The starting design was a 93-residue minibinder that sat against the strands and loops of an Imm8 family immunity protein from Bacillaceae. Every structure here was modelled, and every effect on binding was predicted from those models rather than measured.

Target sequence: MSLEIKDYDASGFLEIEELHNLKYEGDIEFHFYLTLTIGNKGTDSGDLFSILVMTPMANQDYSINKHEKHYLIKYGDNWETIYNSLSEIVKSCSADSWAESVRKLSKHFRWEYEGIR

Starting binder sequence: MSLEYPREKLLYLQFYLRVKFGKPISLARKFREFIREMSSEFPKEVLRLASKYFNYLMIYKYNPDFDLSFLSPETIEFIHEMIKRFAEFVKRQ

Here is the predicted structure of the unmutated complex.
């Protein structure tokens, strides 16, 4: 398969433009919860995967990061660099089947069906 | 009053959206739409608190041992009302 991000949205913002205008220049504490639709390139199907995006200062709270998959924001990051980093991770999880691709993705993201029988 | 009901409601709504629309629609997207609709009724300060607490609930949804014991009873009541309104919004879609 050739995995790609089909769509995204985030909680913690009033408008998506706040996410698109994000620029990390250090010394702030914040986080937001990002949801990605991930699927095989050339299909219009996919599943929801989520990740906590957080600054190094927010990451100092072990109770938050201990319980959820996260991306650590780097100095100089903006939305484009964060999105490109996540997109490269998603592509690296491509495997021969959807089941194997999900197993790889679940090391980095929380799959919407994780823990559901 | 606990946060277990808001947590279980979000799990239900995630499933509900998938079944209703036959495709993956994120809770985060629907919540942003809800906030935009509520912007005519509530000041931005209230909407930012709602977005902050929704973000905590998104973590809590999958992590029920995430420590939210610092929340006041008044904040928990706000969260319950927020989730009630959000659920009504989602079902109207």
């Amino acid at each position: 398969m050739s995995l790609e991000i089909k769509d995204y949205d985030a909680s913690g913002f009033l408008e998506i433009e706040e996410l698109h205008n994000l620029k990390y220049e250090g010394d702030i504490e914040f986080h937001f919860y990002l949801t990605l639709t991930i699927g095989n390139k050339g299909t219009d199907s996919g599943d929801l995967f989520s990740i906590l995006v957080m600054t190094p200062m927010a990451n100092q709270d072990y109770s938050i990061n201990k319980h959820e998959k996260h991306y650590l924001i780097k100095y100089g990051d903006n939305w484009e660099t964060i999105y490109n980093s996540l997109s490269e991770i998603v592509k690296s999880c491509s495997a021969d089947s959807w089941a194997e691709s999900v197993r790889k993705l679940s090391k980095h993201f929380r799959w919407e069906y994780e823990g559901i029988r | 009053m606990s946060l277990e009901y808001p947590r279980e409601k979000l799990l239900y709504l995630q499933f509900y959206l998938r079944v209703k629309f036959g495709k993956p629609i994120s809770l985060a997207r629907k919540f942003r739409e809800f906030i935009r609709e509520m912007s005519s009724e509530f000041p931005k300060e209230v909407l930012r608190l709602a977005s902050k607490y929704f973000n905590y609930l998104m973590i809590y949804k999958y992590n029920p041992d995430f420590d939210l014991s610092f929340l006041s009873p008044e904040t928990i009541e706000f969260i319950h009302e927020m989730i009630k309104r959000f659920a009504e919004f989602v079902k109207r879609q």

The binder's first two helices met acidic patches with arginines. R18 formed salt bridges with target D47 and E112, R29 with target D7 and D9, R32 with target D9, and R36 with target E15. In the loop between these helices, P24 rested on target L48. Along the third helix, K44 and R48 lay against target L14, N55 hydrogen-bonded to target S11, H31 and the Y33 backbone, and M58 and I59 covered that same tyrosine. The following loop reached target I64, H67 and E68.

Each mutant made its changes to the binder, starting from the best design so far, and was compared with that design.

## Mutant 1

Q14I/L47A/F54M was predicted to bind far more weakly than the start. Binder Q14 and L47 had only grazed target E112 and L14, respectively, while F54 had leaned on target S11. The mutant could not be placed reliably, so there were no new contacts to compare. Shrinking a leucine and removing an aromatic ring may have disturbed the binder's own packing.

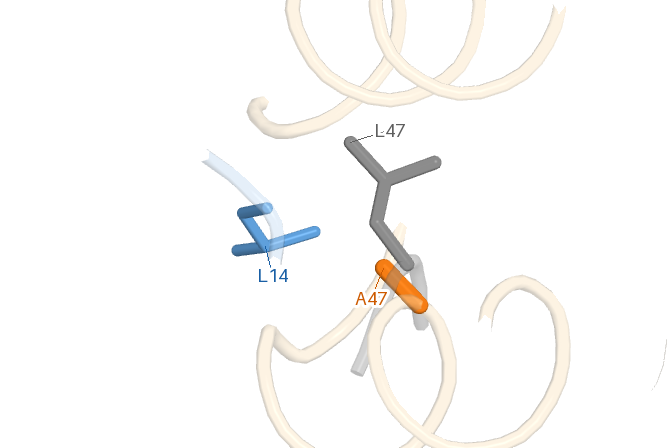
L47A beside target L14, with the old side chain gray, the new one orange and the target blue. Dashes in these pictures mark polar contacts in a single prediction; the description keeps to bonds found in a majority of the models.

## Mutant 2

P24L/I25M/Y62N was a much poorer predicted binder. Binder L24 lost the proline's contact with target L48, although M25 settled there instead, and N62 stayed against target R110. Elsewhere, binder R18 lost its bonds to target E112 and Y113, suggesting that the damage spread beyond the changed positions.

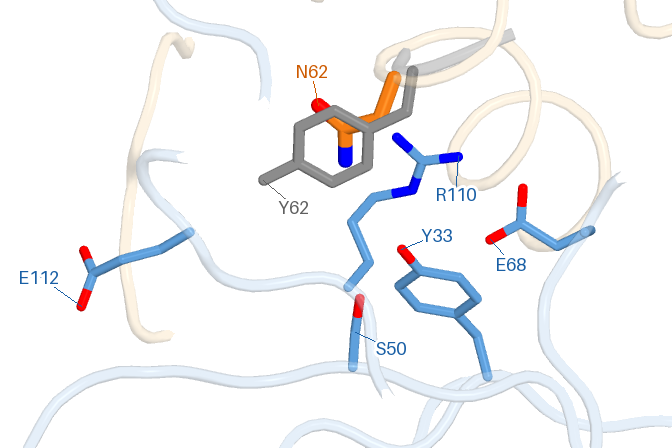
Y62N with target Y33, E68, R110 and E112.

## Mutant 3

A28P/R48S/N55Q gave a predicted loss. Binder P28 no longer touched target S11, and S48 gave up the arginine's salt bridge to target E18. Q55, one carbon longer than asparagine, kept a hydrogen bond to target H31 but lost those to S11 and the Y33 backbone. Any of the three could have contributed.

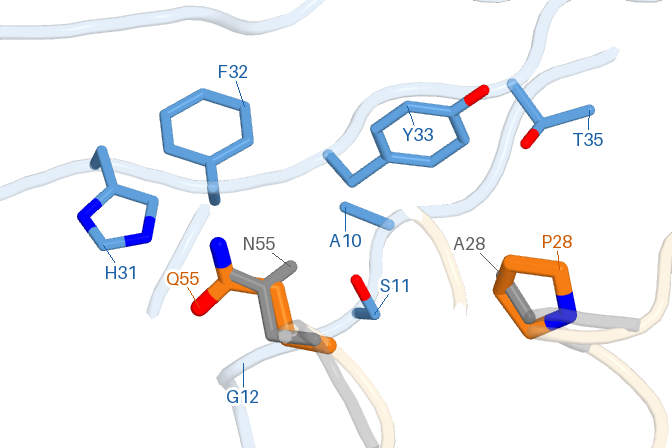
N55Q and A28P among target A10, S11, H31 and Y33.

## Mutant 4

With P24F/L47I, predicted binding became much weaker. Binder F24 lay on target T37 instead of L48. I47 was as peripheral as the leucine had been, but nearby binder K44 and R48 both came off target L14. Other binder residues picked up contacts with that leucine, apparently without making up the difference.

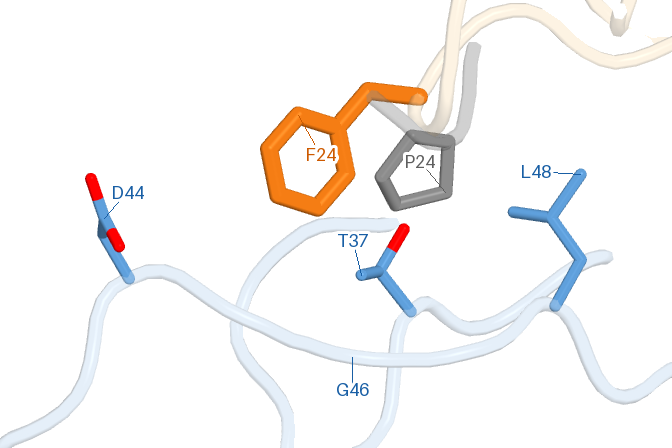
P24F near target T37, D44, G46 and L48.

## Mutant 5

R29K/Y62A/D65G was predicted to bind more tightly, and all three changes were carried forward. Binder K29 kept the salt bridges to target D7 and D9, though not the hydrogen bond to the Y8 backbone. The small A62 fitted against target Y33 as well as R110, and binder R32 gained hydrogen bonds to the backbone of target A10 and F13.

Meanwhile, binder positions 63 and 65 lost their hydrogen bonds around target H67 and E68, which therefore looked dispensable. No single change could be credited with the gain.

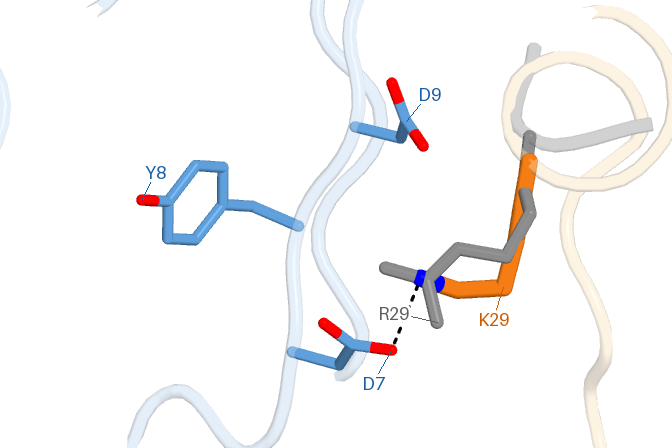
R29K facing target D7, Y8 and D9.

## Mutant 6

L11V/P24L/K44E brought a large predicted loss against the new best design. Binder L11 had been marginal to the interface, while P24 had touched target L48 and K44 target L14. No dependable model of the complex emerged. Losing proline's rigidity, or adding negative charge near an acidic surface, might have been responsible.

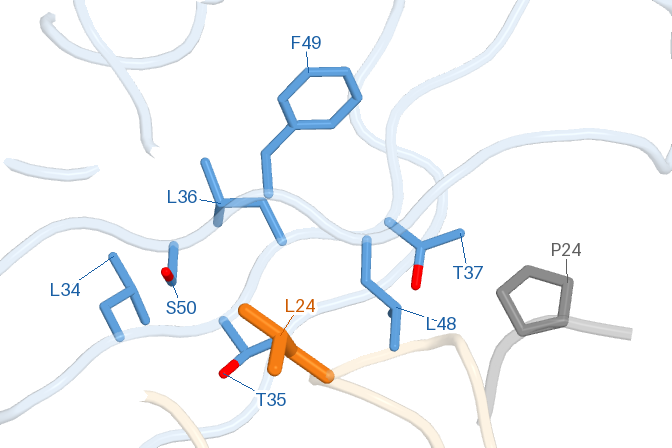
P24L overlaid on the earlier design's pose, with target T35, T37 and L48.

## Mutant 7

Q14A/G65L made a far poorer predicted binder. Binder Q14 had only brushed target E112, G65 had no consistent partner, and the mutant's placement was uncertain. The contacts did not explain this result.

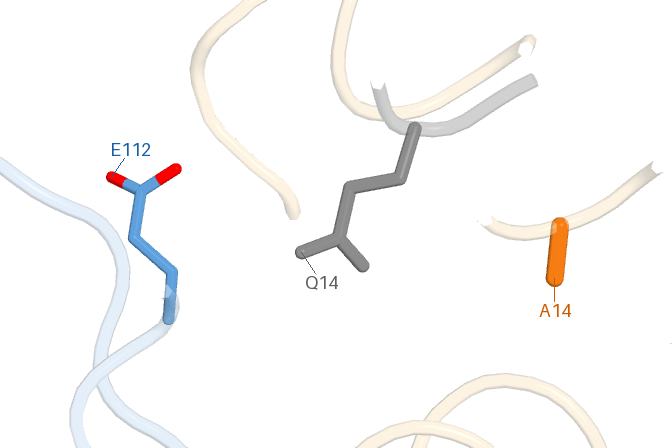
Q14A superimposed on the earlier design's pose, beside target E112.

## Mutant 8

R48G/M58N was predicted to bind more weakly. Glycine at binder position 48 removed the salt bridge to target E18 and most of the contact with L14. Binder N58 still met target Y33, but a short polar amide probably covered the ring less well than methionine had. Binder A62 also slipped off target R110.

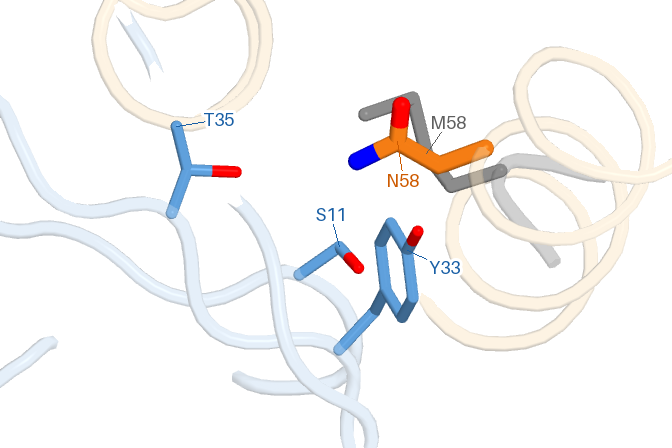
M58N with target S11, Y33 and T35.

## Mutant 9

For R48F/N55F, the predicted loss was large. Binder F48 hardly reached target L14 and could not pair with E18. Binder F55 touched a broad patch, including target H31, F32, Y33 and L52, but made none of the asparagine's hydrogen bonds. Added hydrophobic bulk seemed a poor trade for specific polar interactions.

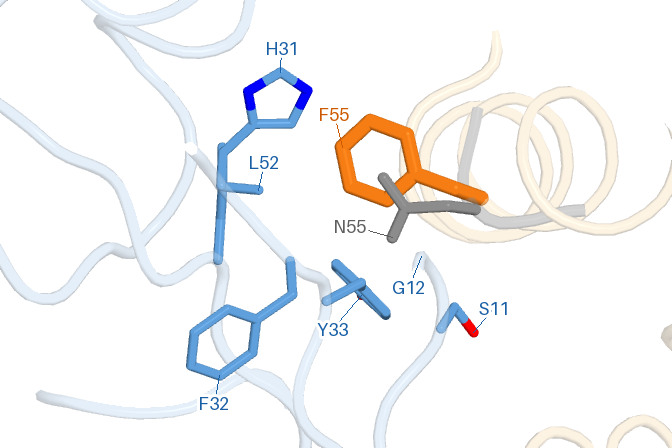
N55F among target S11, H31, F32, Y33 and L52.

## Mutant 10

S26K/R48Y/M58I was expected to bind much more weakly. The replaced residues had engaged target T35, the L14 and E18 pair, and Y33, respectively. Without a trustworthy pose, the new contacts were unknown, although a neutral tyrosine could not have preserved the arginine's salt bridge.

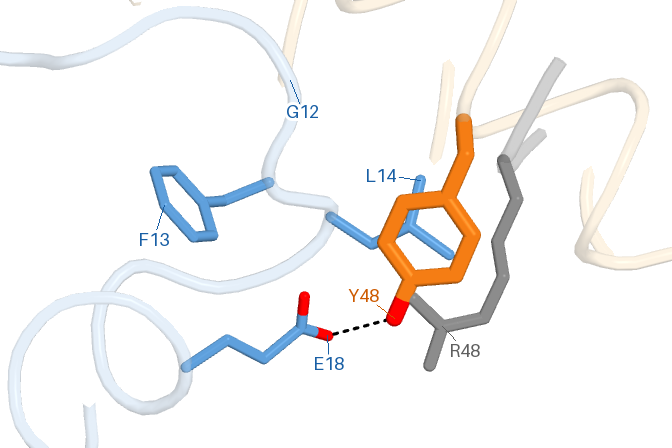
R48Y placed on the earlier design's pose, with target G12, F13, L14 and E18.

## Mutant 11

I59L/F66E produced a steep predicted loss. Binder L59 kept target L52 but exchanged Y33 for the target's Y62, while E66, like the phenylalanine before it, only skimmed target I64. Farther away, binder K29 lost its salt bridge to target D9. Side-chain branching at position 59 may have mattered, but its effect could not be separated from that of the new charge.

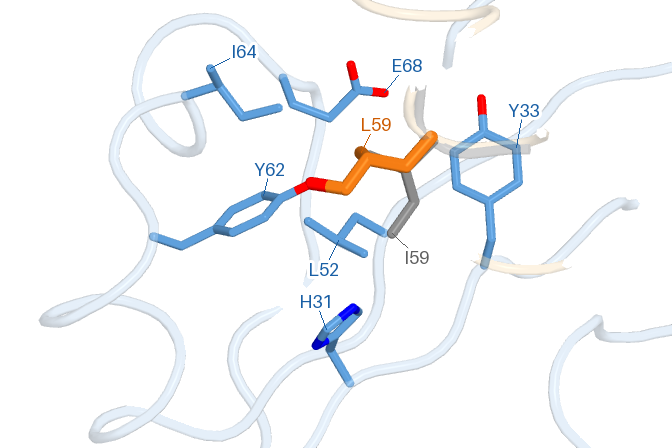
I59L with target Y33, L52, Y62 and I64.

## Mutant 12

M58W/N63Q came out as a much poorer predicted binder. Locally it looked reasonable: binder W58 stayed on target Y33, and Q63 turned a faint contact into a hydrogen bond with target E68 while also reaching H67 and R110. However, binder K29 lost its salt bridge to target D9, R32 its bond to the target F13 backbone, and N55 its contact with target G12. Gains at the edge probably did not repay these central losses.

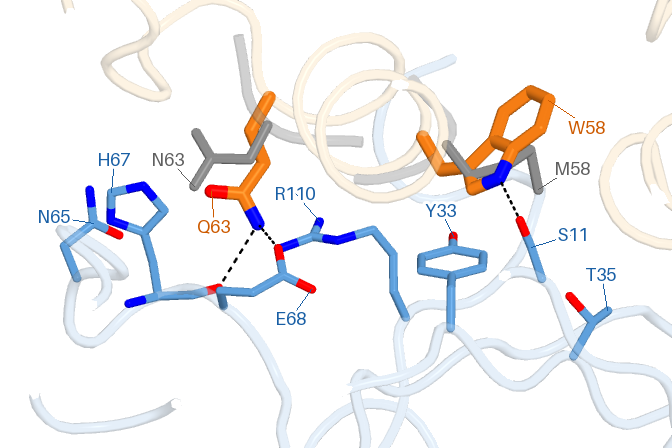
N63Q and M58W with target Y33, H67, E68 and R110.

## Mutant 13

I59P/F66V weakened predicted binding. Binder P59 held on to target Y33 but lost L52, and V66 met target E68. Binder K29 lost both of its salt bridges. Proline lacks the backbone NH that a helix uses for hydrogen bonding, so a distorted third helix may have altered how the binder sat.

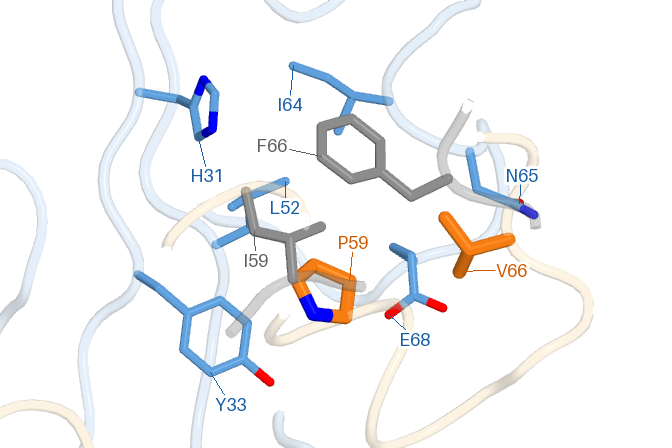
I59P and F66V near target Y33, L52, I64 and E68.

## Mutant 14

Y56H/P64S was predicted to bind far more weakly. Binder Y56 had rested against target H31, which the smaller histidine scarcely reached, and binder A62 lost target R110. Position 64 had no stable target contact before or after. These modest differences did not fully explain the drop, though losing proline may have loosened the loop.

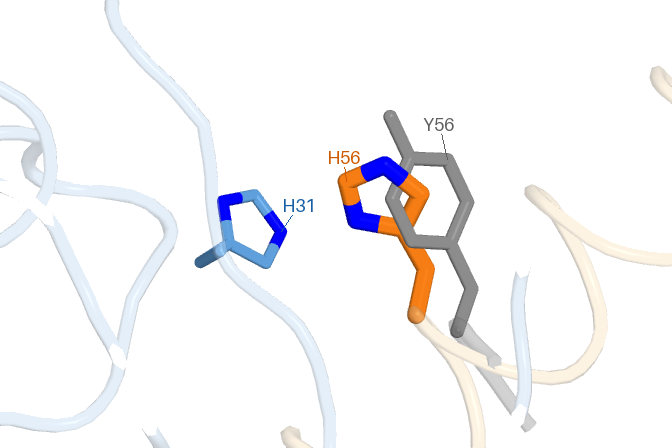
Y56H next to target H31.

## Mutant 15

P24S/F54R led to a large predicted loss. Binder P24 had sat on target L48 and F54 on target S11, and the mutant found no convincing position. Every mutant replacing either residue had fared badly, hinting that the rigid proline and the aromatic ring supported the binding shape, but neither was changed alone.

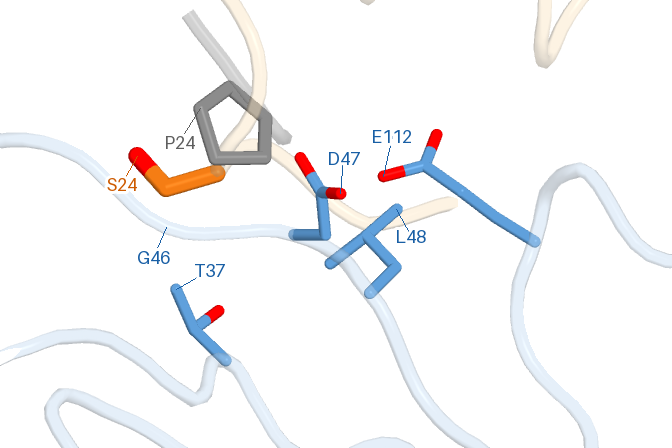
P24S mapped onto the earlier design's pose, with target T37, G46, D47 and L48.

## Mutant 16

R32E/I59F was a far poorer predicted binder. Reversing the charge at binder position 32 removed the salt bridge to target D9 and the bonds to the A10 and F13 backbone. The glutamate found the backbone of target I16 but sat close to target E17, where repulsion was likely. Binder F59 also left target Y33 for I64 and E68, keeping L52, so both changes may have hurt.

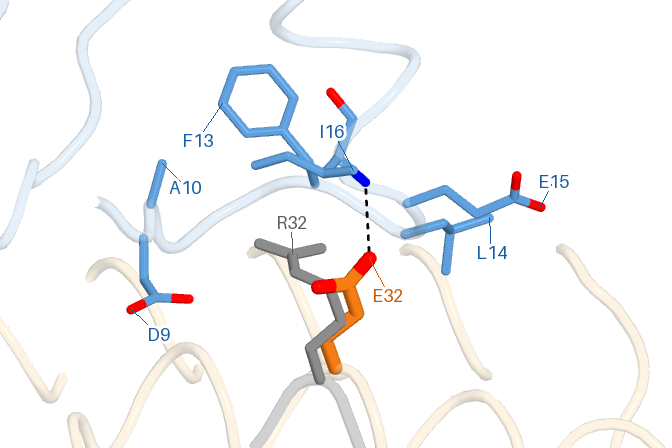
R32E among target D9, A10, F13 and I16.

## Mutant 17

A28E/F66Y gave a predicted gain and became the best design so far. Binder E28 kept the alanine's contacts with target D9 and A10, reached S11 and hydrogen-bonded to T35. Y66, with its added hydroxyl, bonded to target H31 and sat more fully on I64. Binder N55 also gained a bond to the target H31 backbone.

Both changes added a hydrogen bond while preserving packing, which plausibly explained their joint benefit. A glutamate could evidently be accommodated on this acidic face, perhaps because it had a partner.

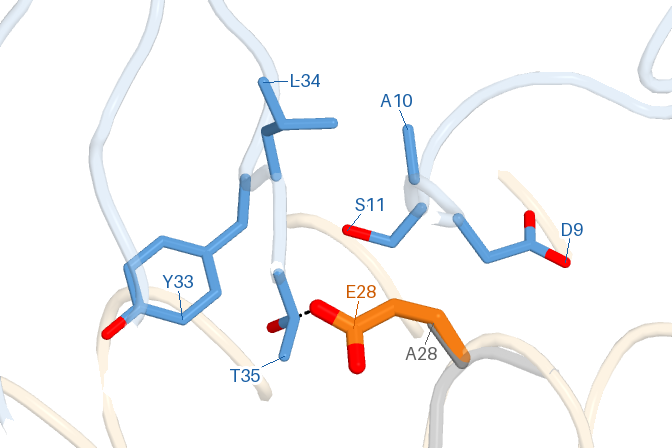
A28E with target D9, A10, S11 and T35.

## Mutant 18

I25T/N55A was predicted to bind much more weakly. Binder T25 lost a light touch on target L48, and A55 retained nothing of the asparagine's network with target S11 and the H31 and Y33 backbone. The binder shifted, with S26 leaving target T35 and M58 leaving target Y33. Like the glutamine and phenylalanine mutants, this suggested that N55 helped fix the binder's position.

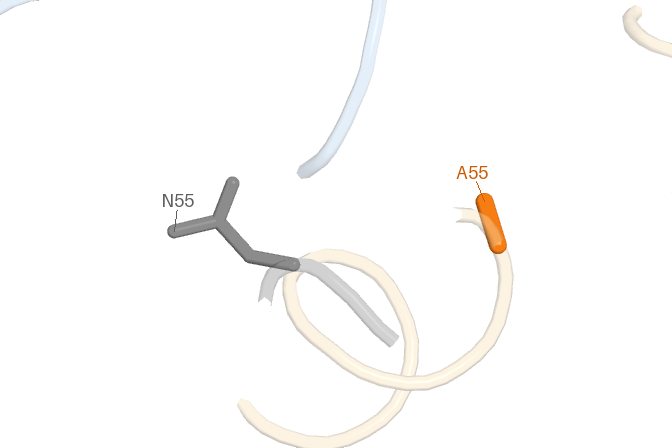
N55A, with the old binder laid onto the new pose and no target residue close enough to draw.

## The final design and what the target favored

The best design overall was mutant 17, which carried R29K/Y62A/D65G plus A28E/F66Y. It was predicted to bind far more tightly than the start, and its interface was modelled with confidence.

Final binder sequence: MSLEYPREKLLYLQFYLRVKFGKPISLEKKFREFIREMSSEFPKEVLRLASKYFNYLMIYKANPGYDLSFLSPETIEFIHEMIKRFAEFVKRQ

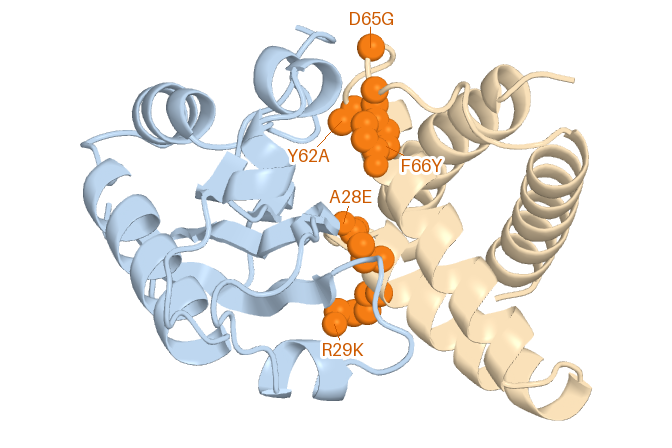
The final complex, with the target pale blue, the binder pale orange and side chains that differ from the start as orange spheres.

The predictions favored positive side chains facing the target's acids: binder R18 at target D47 and E112, K29 at target D7 and D9, R32 at target D9 and the adjoining loop backbone, and R48 at target E18. They also favored a compact hydrogen-bonding asparagine at binder position 55, with hydrophobic M58 and I59 over target Y33. Around that center, the preferred binder had proline at 24, a small residue at 62, and E28 and Y66 hydrogen-bonding to target T35 and H31.

Because changes always came in groups, these preferences remained inferences. The predictions argued against removing the positive charge at binder position 32 or 48, resizing N55, reshaping M58 or I59, and replacing P24 or the aromatic F54 and Y56. New contacts were favored when the central salt bridges and hydrogen-bond network survived alongside them.